Designing a nanobody against a Methanofollis acylphosphatase

This site on a Methanofollis acylphosphatase poses a mixed chemical problem. A helix lies beside a strand, and a binder must cover their hydrophobic side chains while satisfying exposed backbone groups and nearby acids. All structures and binding outcomes here are computed predictions, not laboratory measurements.

Target sequence: MKTIRVRVTGKVQHVGFRACTRKIATTLGIGGAVRNLQNGTVEIDATGDDAVLEKFLGMIYTCPRVVIRDLEIEDLPLSRYAEFSICRETGQ

Starting nanobody: EVQLVESGGRLVRTGGSLRLSCAASGFTVGTNIMGWFRQAPGKEREVVAAIIDSRGNTWHADFVKGRFTISRDNAKNTVYLQMNSLKPEDTAVYYCAALVRLTPHRFRLYWGQGTQVTVSS

Predicted structure:
């Protein structure tokens, strides 16, 4: 079990991507959070077993209307989450 | 150089079958996430099917379940889409896509140029 941070670049904001990501994560039992960043990218923190996280990553690019160009993955210290949530940006 | 070349698109009658191929070069299909997308005229591009992990697990959109099957042949470095029970609404340009590792921590989605599938009444 590990925690990863994924930075997603592409046509990924304002196209339903955060909602789709939450749905996939909840179905797979992954805890974490997803948020839009001010630079137009999406950041995902996800905790799960390696095999489940791999499946999660495969499934997020199947989200409708979303065009993922790049993924960047970073290992984080293990963090546990009760659920997978959508975080809103503060400010404009 | 990463390349994806789709082939096999043609005109078929409603109820027919067709197999699309996507030949890959510049990376190994067996270790990358691969998928088929389609775009009909005037519509947004949509995912049809995908190989979602390195073990070869697959996912299919609800609108094609039971009719389409994604598969791969690692020896030929090729991904396939078997399409059965075709309907006029399946008419679209079909694209192969691959999420290719550029560095240990970065992946990029690459697209083929597409192959036209037309399903007639």
């Amino acid at each position: 079990m590990k925690t990863i941070r994924v930075r997603v670049t592409g046509k990924v904001q304002h196209v339903g991507f955060r909602a789709c990501t939450r749905k996939i994560a909840t179905t797979l039992g992954i805890g974490g959070a997803v948020r839009n960043l001010q630079n137009g990218t999406v950041e995902i923190d996800a905790t799960g077993d390696d095999a489940v996280l791999e499946k999660f990553l495969g499934m997020i690019y199947t989200c409708p209307r979303v065009v993922i160009r790049d993924l960047e993955i970073e290992d984080l210290p293990l963090s546990r989450y009760a659920e997978f949530s959508i975080c809103r940006e503060t400010g404009q | 150089e990463v390349q994806l070349v789709e082939s096999g698109g043609r005109l078929v009658r409603t109820g027919g079958s067709l197999r699309l191929s996507c030949a890959a070069s510049g990376f190994t299909v067996g270790t990358n996430i691969m998928g088929w997308f389609r775009q009909a005229p005037g519509k947004e591009r949509e995912v049809v099917a995908a190989i979602i992990d390195s073990r070869g697990n697959t996912w299919h959109a609800d609108f094609v379940k039971g009719r389409f099957t994604i598969s791969r042949d690692n020896a030929k470095n090729t991904v396939y889409l078997q399409m059965n029970s075709l309907k006029p609404e399946d008419t679209a340009v079909y694209y192969c896509a691959a999420l290719v590792r550029l560095t240990p921590h970065r992946f990029r989605l690459y697209w083929g140029q597409g192959t036209q599938v037309t399903v007639s009444s």

Numbering is sequential along each chain rather than by an antibody scheme, and residues are the binder's unless labelled as the target's. Initially, CDR1, CDR2 and part of the framework meet the helix around target Y61, while CDR3 follows the strand from target I68 to I73. Each candidate modifies the working design, the best so far.

1. Are R55→H and L109→I predicted to let the binder engage the target more strongly? R55 in CDR2 grazes target A51; L109 in CDR3 rests on target Y61 and I68 and pairs, through backbone hydrogen bonding, with target R69. Prediction: No, about as strongly, so neither is kept. H55 has no stable contact, while I109 reproduces leucine's contacts, probably because the two are similarly hydrophobic.

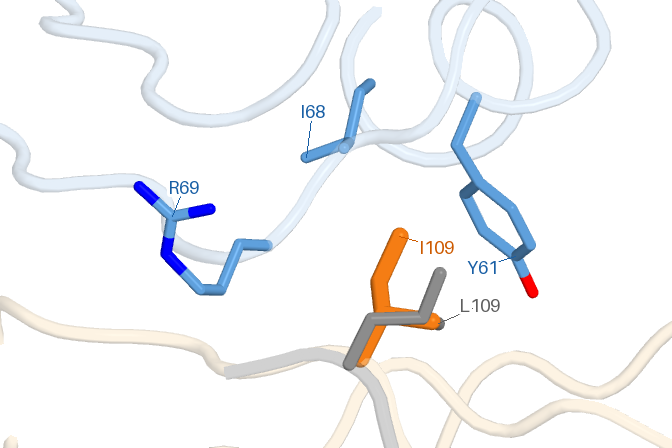
L109→I beside target Y61, I68 and R69, with the old side chain gray, the new orange and target residues blue. The close-ups each come from a single predicted structure, whose polar contacts are dashed; a bond that most other predictions lack is treated as absent in the text.

2. In which direction do R106→T and F107→R push modelled binding? In CDR3, R106 brushes target D70, L71 and E72; F107 covers target L71 and I73, pairing with the former. Prediction: Upward, and this becomes the working design. The pose shifts: T106 meets target E74, R107 pairs with target I73, H105 reaches target D75, and R108 forms salt bridges with target D70 and E72. This realignment may outweigh R107's proximity to positive target K2, though neither substitution can be credited alone.

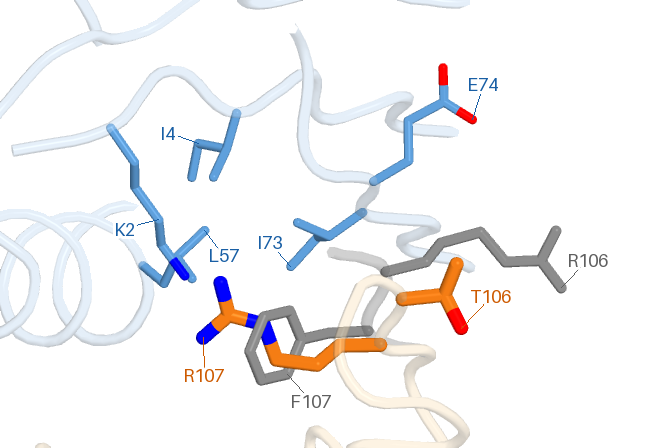
R106→T and F107→R near target K2, I73 and E74, with poses overlaid.

3. Would the L99→D, R108→G candidate be expected to bind less well than the working design? L99 in CDR3 contacts target L57, L71 and I73; R108 bridges target D70 and E72. Prediction: Yes, less well. D99 only grazes target L71, and G108 has no lasting contact. Losing hydrophobic cover and charge pairing probably both matter.

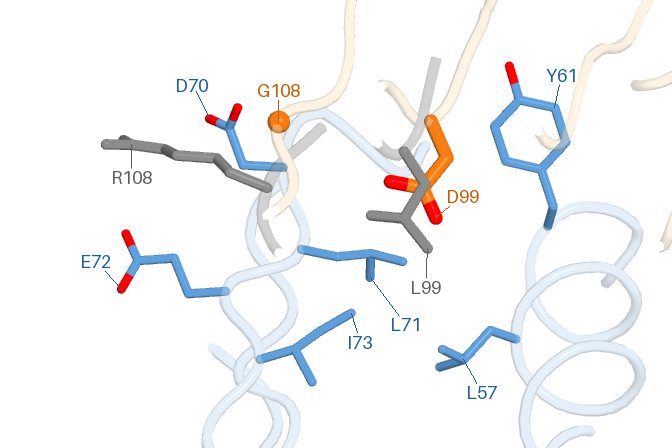
L99→D and R108→G near target L57, D70, L71, E72 and I73.

4. Relative to the working design, would H105→R and R107→L be expected to raise or lower binding? H105 hydrogen-bonds to target D75, and R107 pairs with target I73. Prediction: Neither; binding likely stays unchanged, as does the working design. R105 now pairs with target I73 and L107 with target L71, so the shifted loop may simply trade comparable bonds.

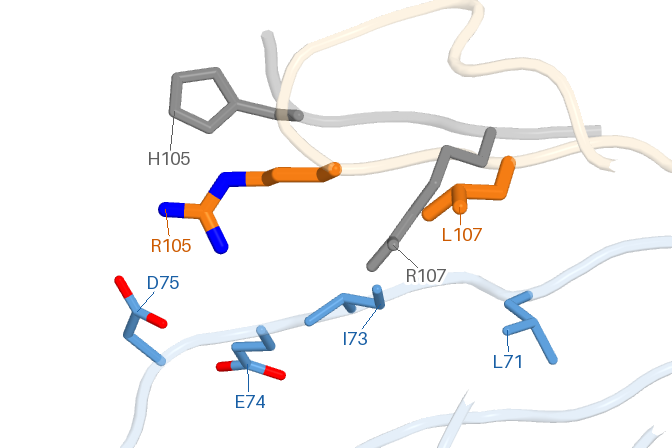
H105→R and R107→L near target L71, I73 and D75, with poses overlaid.

5. Will D53→E and R108→H strengthen predicted engagement? D53 in CDR2 lies against target E54; R108 bridges target D70 and E72. Prediction: No, they weaken it greatly. E53 puts negative charge near target E54, and H108 touches target D70 without a salt bridge. Repulsion plausibly compounds lost attraction.

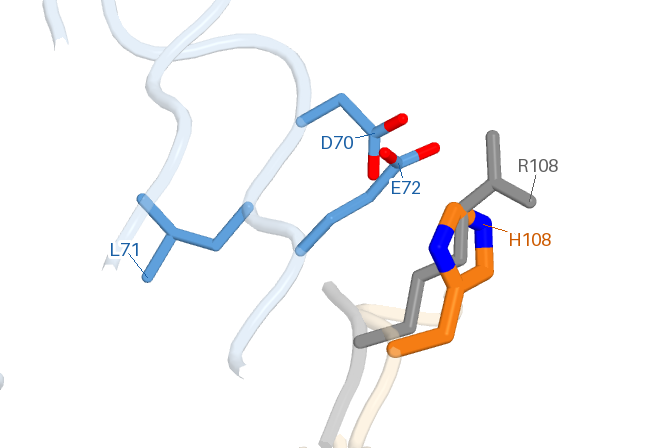
R108→H beside target D70, L71 and E72.

6. Which way do H105→R and R107→F push computed binding? H105 pairs with target D75, and R107 with target I73. Prediction: Downward. The loop slides, pairing R105 with target I73 and F107 with target L71. Candidate 4 makes much the same shift without penalty, so these contacts do not explain the decline.

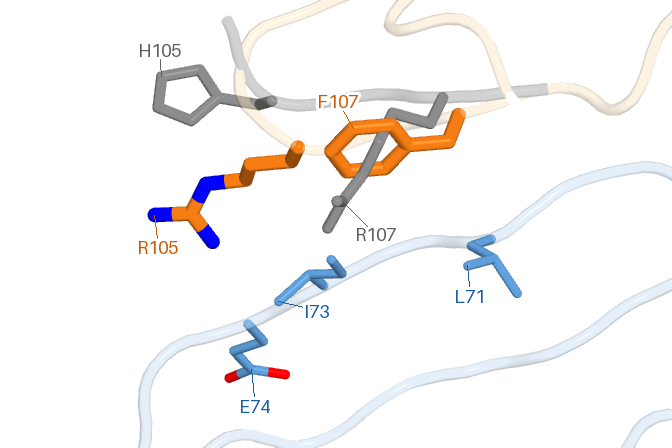
H105→R and R107→F near target L71, I73 and E74, with poses overlaid.

7. Is the D53→Y, L99→Y candidate predicted to bind less well? D53 touches target E54, while L99 sits among target L57, L71 and I73. Prediction: Yes, less well. Y53 still touches target E54, but in a shifted pose Y99 meets target Y61, which framework F37 loses. Tyrosine may be too bulky for leucine's niche.

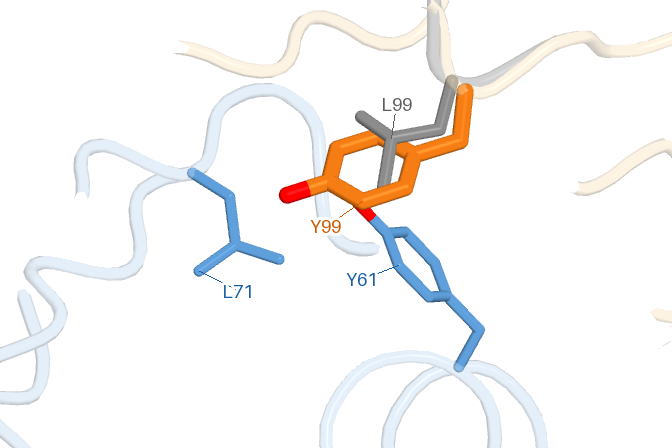
L99→Y near target Y61 and L71, with poses overlaid.

8. Would S54→M and R108→N be expected to raise or lower binding? S54 in CDR2 makes a backbone hydrogen bond to target E54; R108 bridges target D70 and E72. Prediction: Lower it sharply, most likely. No reliable bound arrangement emerges, so new contacts are unknown, although neutral asparagine cannot replace a salt bridge.

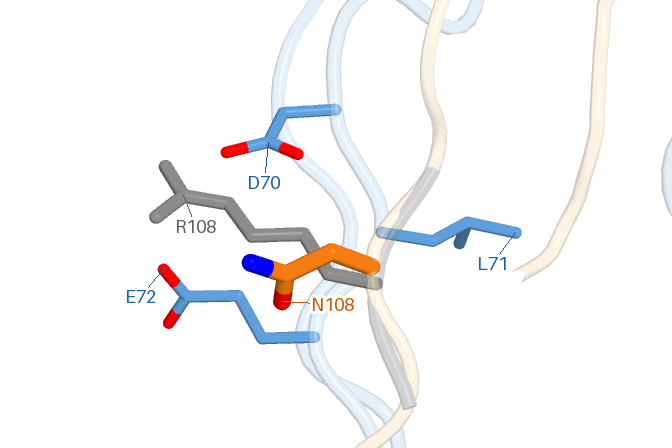
R108→N laid onto the earlier pose, beside target D70, L71 and E72.

9. Will D53→S and R108→L let the modelled binder engage more strongly? D53 contacts target E54, and R108 offsets the charges of target D70 and E72. Prediction: No, less strongly. S53 scarcely reaches target E54, while L108 lies against target E72, suggesting that contact alone cannot replace charge pairing.

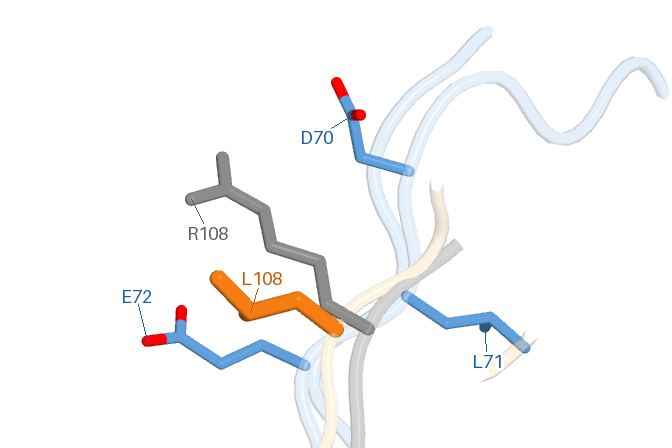
R108→L beside target D70, L71 and E72.

10. In which direction do R107→F and R108→W push predicted binding? R107 pairs with target I73; R108 bridges target D70 and E72. Prediction: Steeply downward. The binder cannot be placed with confidence. Removing two positive charges beside an acidic strand is a plausible cause.

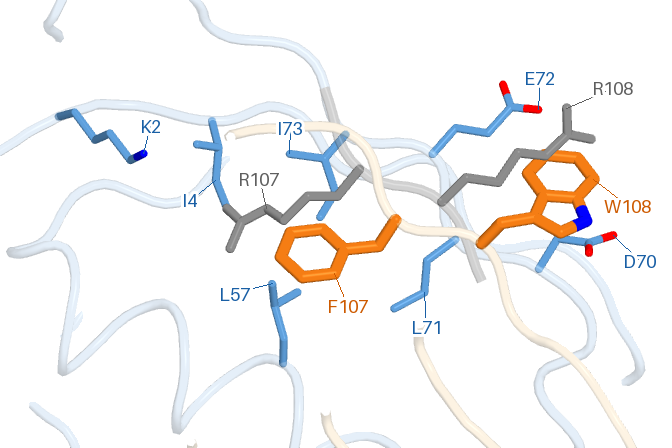
R107→F and R108→W near target D70, L71, E72 and I73.

11. Would the I52→R, S54→T candidate be expected to bind less well? I52 in CDR2 covers target G58, and S54 hydrogen-bonds to target E54. Prediction: Yes, far less well. R52 gains salt bridges to target D50 and E54, but the pose moves, T54 disengages, and I33 in CDR1 leaves target L57 and G58. New charge pairs apparently cannot repay a disturbed fit against the helix.

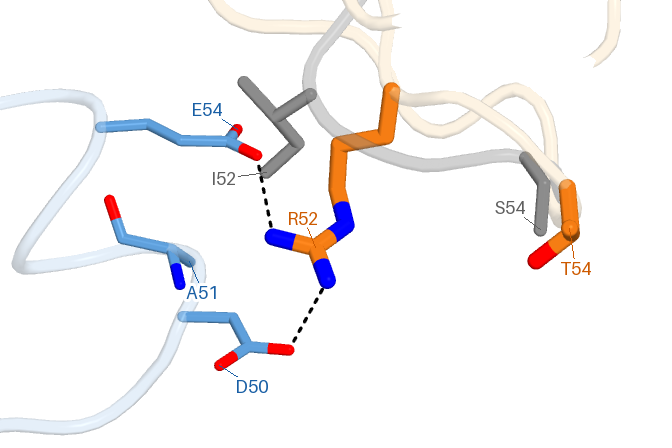
I52→R and S54→T near target D50, A51 and E54, with poses overlaid.

12. Should D53→W and R107→Y raise or lower computed binding? D53 touches target E54; R107 pairs with target I73. Prediction: Lower it greatly, most likely. Y107 shifts to pair with target L71, W53 finds no steady partner, and S54 loses its bond to target E54. The large indole may unsettle CDR2, though its effect is not isolated.

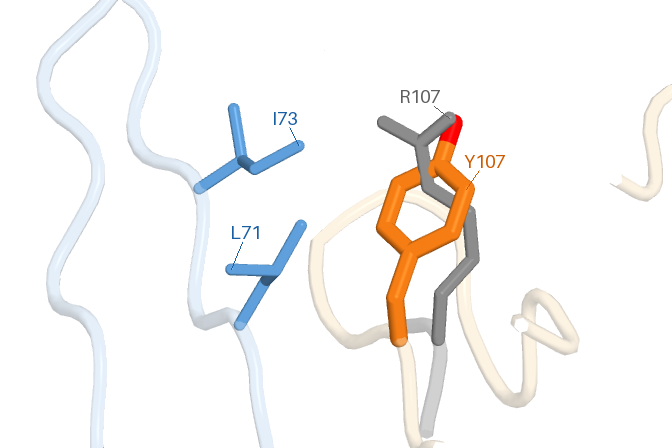
R107→Y near target L71 and I73, with poses overlaid.

13. Will T28→I and H105→R strengthen modelled engagement? T28 in CDR1 has no regular target contact; H105 hydrogen-bonds to target D75. Prediction: No, they weaken it greatly. I28 remains unengaged, R105 pairs with target I73, and framework E44 loses its salt bridge to target K11 as the pose changes. Since candidate 4 tolerates R105, the size of this loss is unexplained.

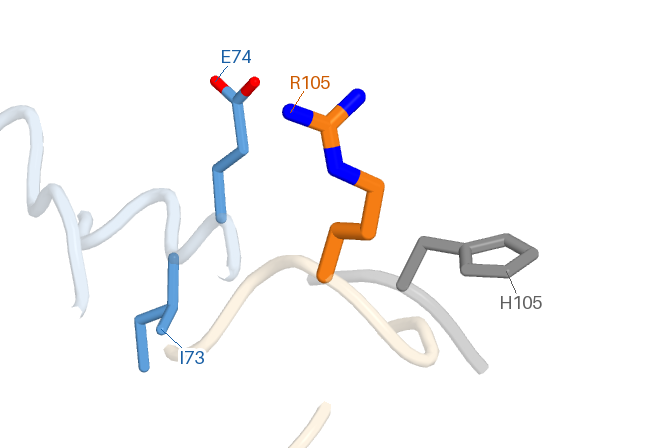
H105→R near target I73 and E74, with poses overlaid.

14. Which way do D53→Y and R108→V move predicted binding? D53 rests on target E54; R108 bridges target D70 and E72. Prediction: Far downward. The modelled complex is too uncertain to read, but short, uncharged valine presumably leaves those strand acids without a partner.

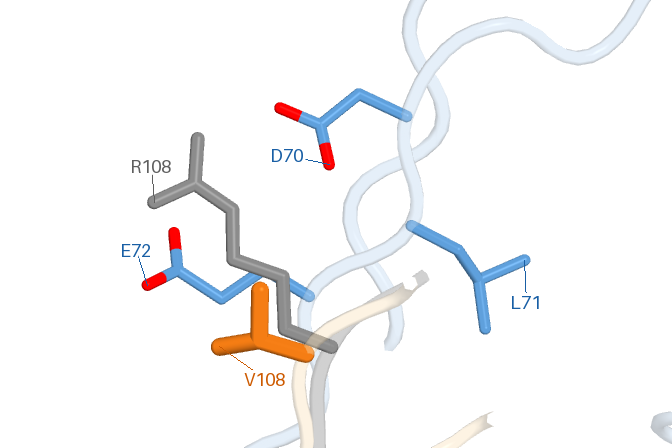
R108→V beside target D70, L71 and E72.

15. Is the D53→N, H105→R candidate expected to bind less well? D53 contacts target E54, and H105 bonds to target D75. Prediction: Yes, less well. R105 stays on target D75 and adds a salt bridge to target E74, but T106 loses that residue and N53 only skims target E54. The losses may outweigh the gain.

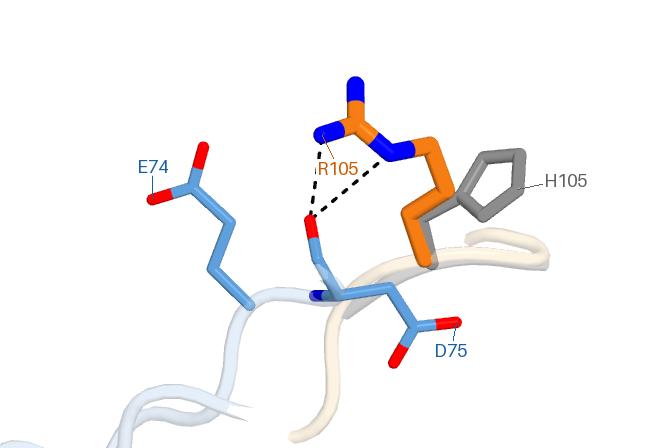
H105→R beside target E74 and D75.

16. Would D53→H and H105→Y be expected to raise or lower binding? D53 touches target E54; H105 holds target D75 by backbone pairing and a further hydrogen bond. Prediction: Lower it, most likely. H53 moves to target K55, while Y105 keeps the pairing without the extra bond. Either change could be responsible.

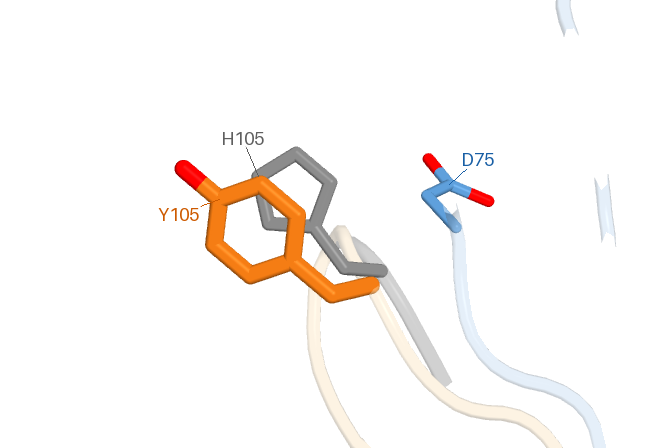
H105→Y beside target D75.

17. Are V29→I and L109→N predicted to let the binder engage more strongly? V29 in CDR1 has no stable target contact; L109 touches target Y61, D70 and L71, pairing with the last. Prediction: Yes, far more strongly, and both join the working design. I29 stays unengaged. N109 hydrogen-bonds to target Y61 and the backbone of target I68, and pairs with target R69 as CDR3 regains its starting alignment. Its amide probably satisfies polar groups that leucine cannot, although I29 may also contribute.

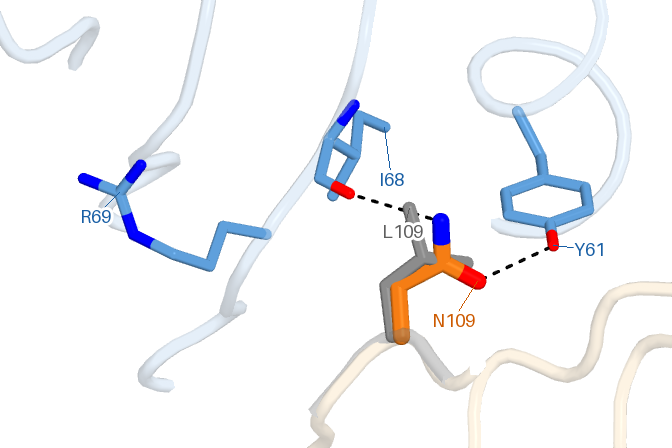
L109→N near target Y61, I68 and R69, with poses overlaid.

18. In which direction do R55→Y and R107→Y push computed binding? R55 grazes target A51; R107 now covers target L71 and I73, pairing with the former. Prediction: Nowhere; it stays about level, and neither is kept. Y55 settles against target A51, and Y107 repeats arginine's contacts, suggesting that position 107 needs no charge in this pose.

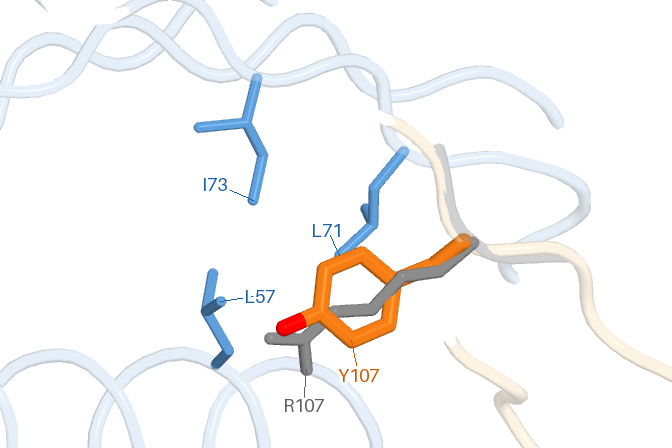
R107→Y beside target L57, L71 and I73.

19. Would the R108→K, N109→D candidate be expected to bind less well? R108 now bridges target D70, and N109 hydrogen-bonds to target Y61 and I68. Prediction: Yes, less well. K108 merely brushes target R69 and D70; D109 still pairs with target R69 but loses both other hydrogen bonds. Lysine's shorter reach and aspartate's lack of a side-chain donor are plausible causes.

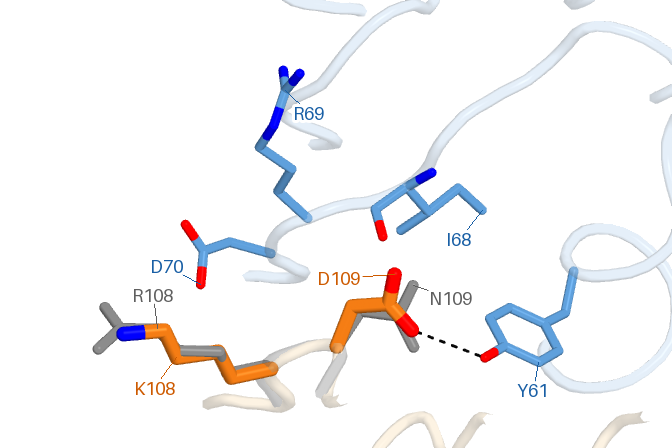
R108→K and N109→D near target Y61, I68, R69 and D70.

Candidate 17 is the best overall, carrying V29→I, R106→T, F107→R and L109→N. It is predicted to bind far better than the starting nanobody, with a confidently modelled interface.

Final sequence: EVQLVESGGRLVRTGGSLRLSCAASGFTIGTNIMGWFRQAPGKEREVVAAIIDSRGNTWHADFVKGRFTISRDNAKNTVYLQMNSLKPEDTAVYYCAALVRLTPHTRRNYWGQGTQVTVSS

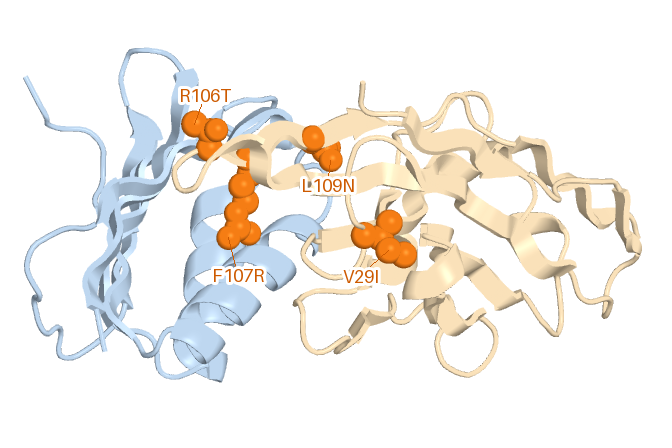
The final complex, with the target pale blue, the binder pale orange and substituted side chains as orange spheres.

Along the target's strand, the predictions favor backbone pairing from binder positions 105, 107 and 109, an amide at 109 for target Y61 and I68, and arginine at 108 for target D70. Position 107 accepts arginine or tyrosine over target L71 and I73, while leucine suits 99. Against the helix, they favor hydrophobic I33, F37, V47, I52 and W59, with small polar D53 and S54 beside target E54.

They disfavor replacing R108, even with lysine, or D53, and placing charge or bulk at 52 or 99 or an acid at 109. No replacement of H105 brings a predicted gain. Because substitutions come in pairs throughout, each single-position preference remains an inference.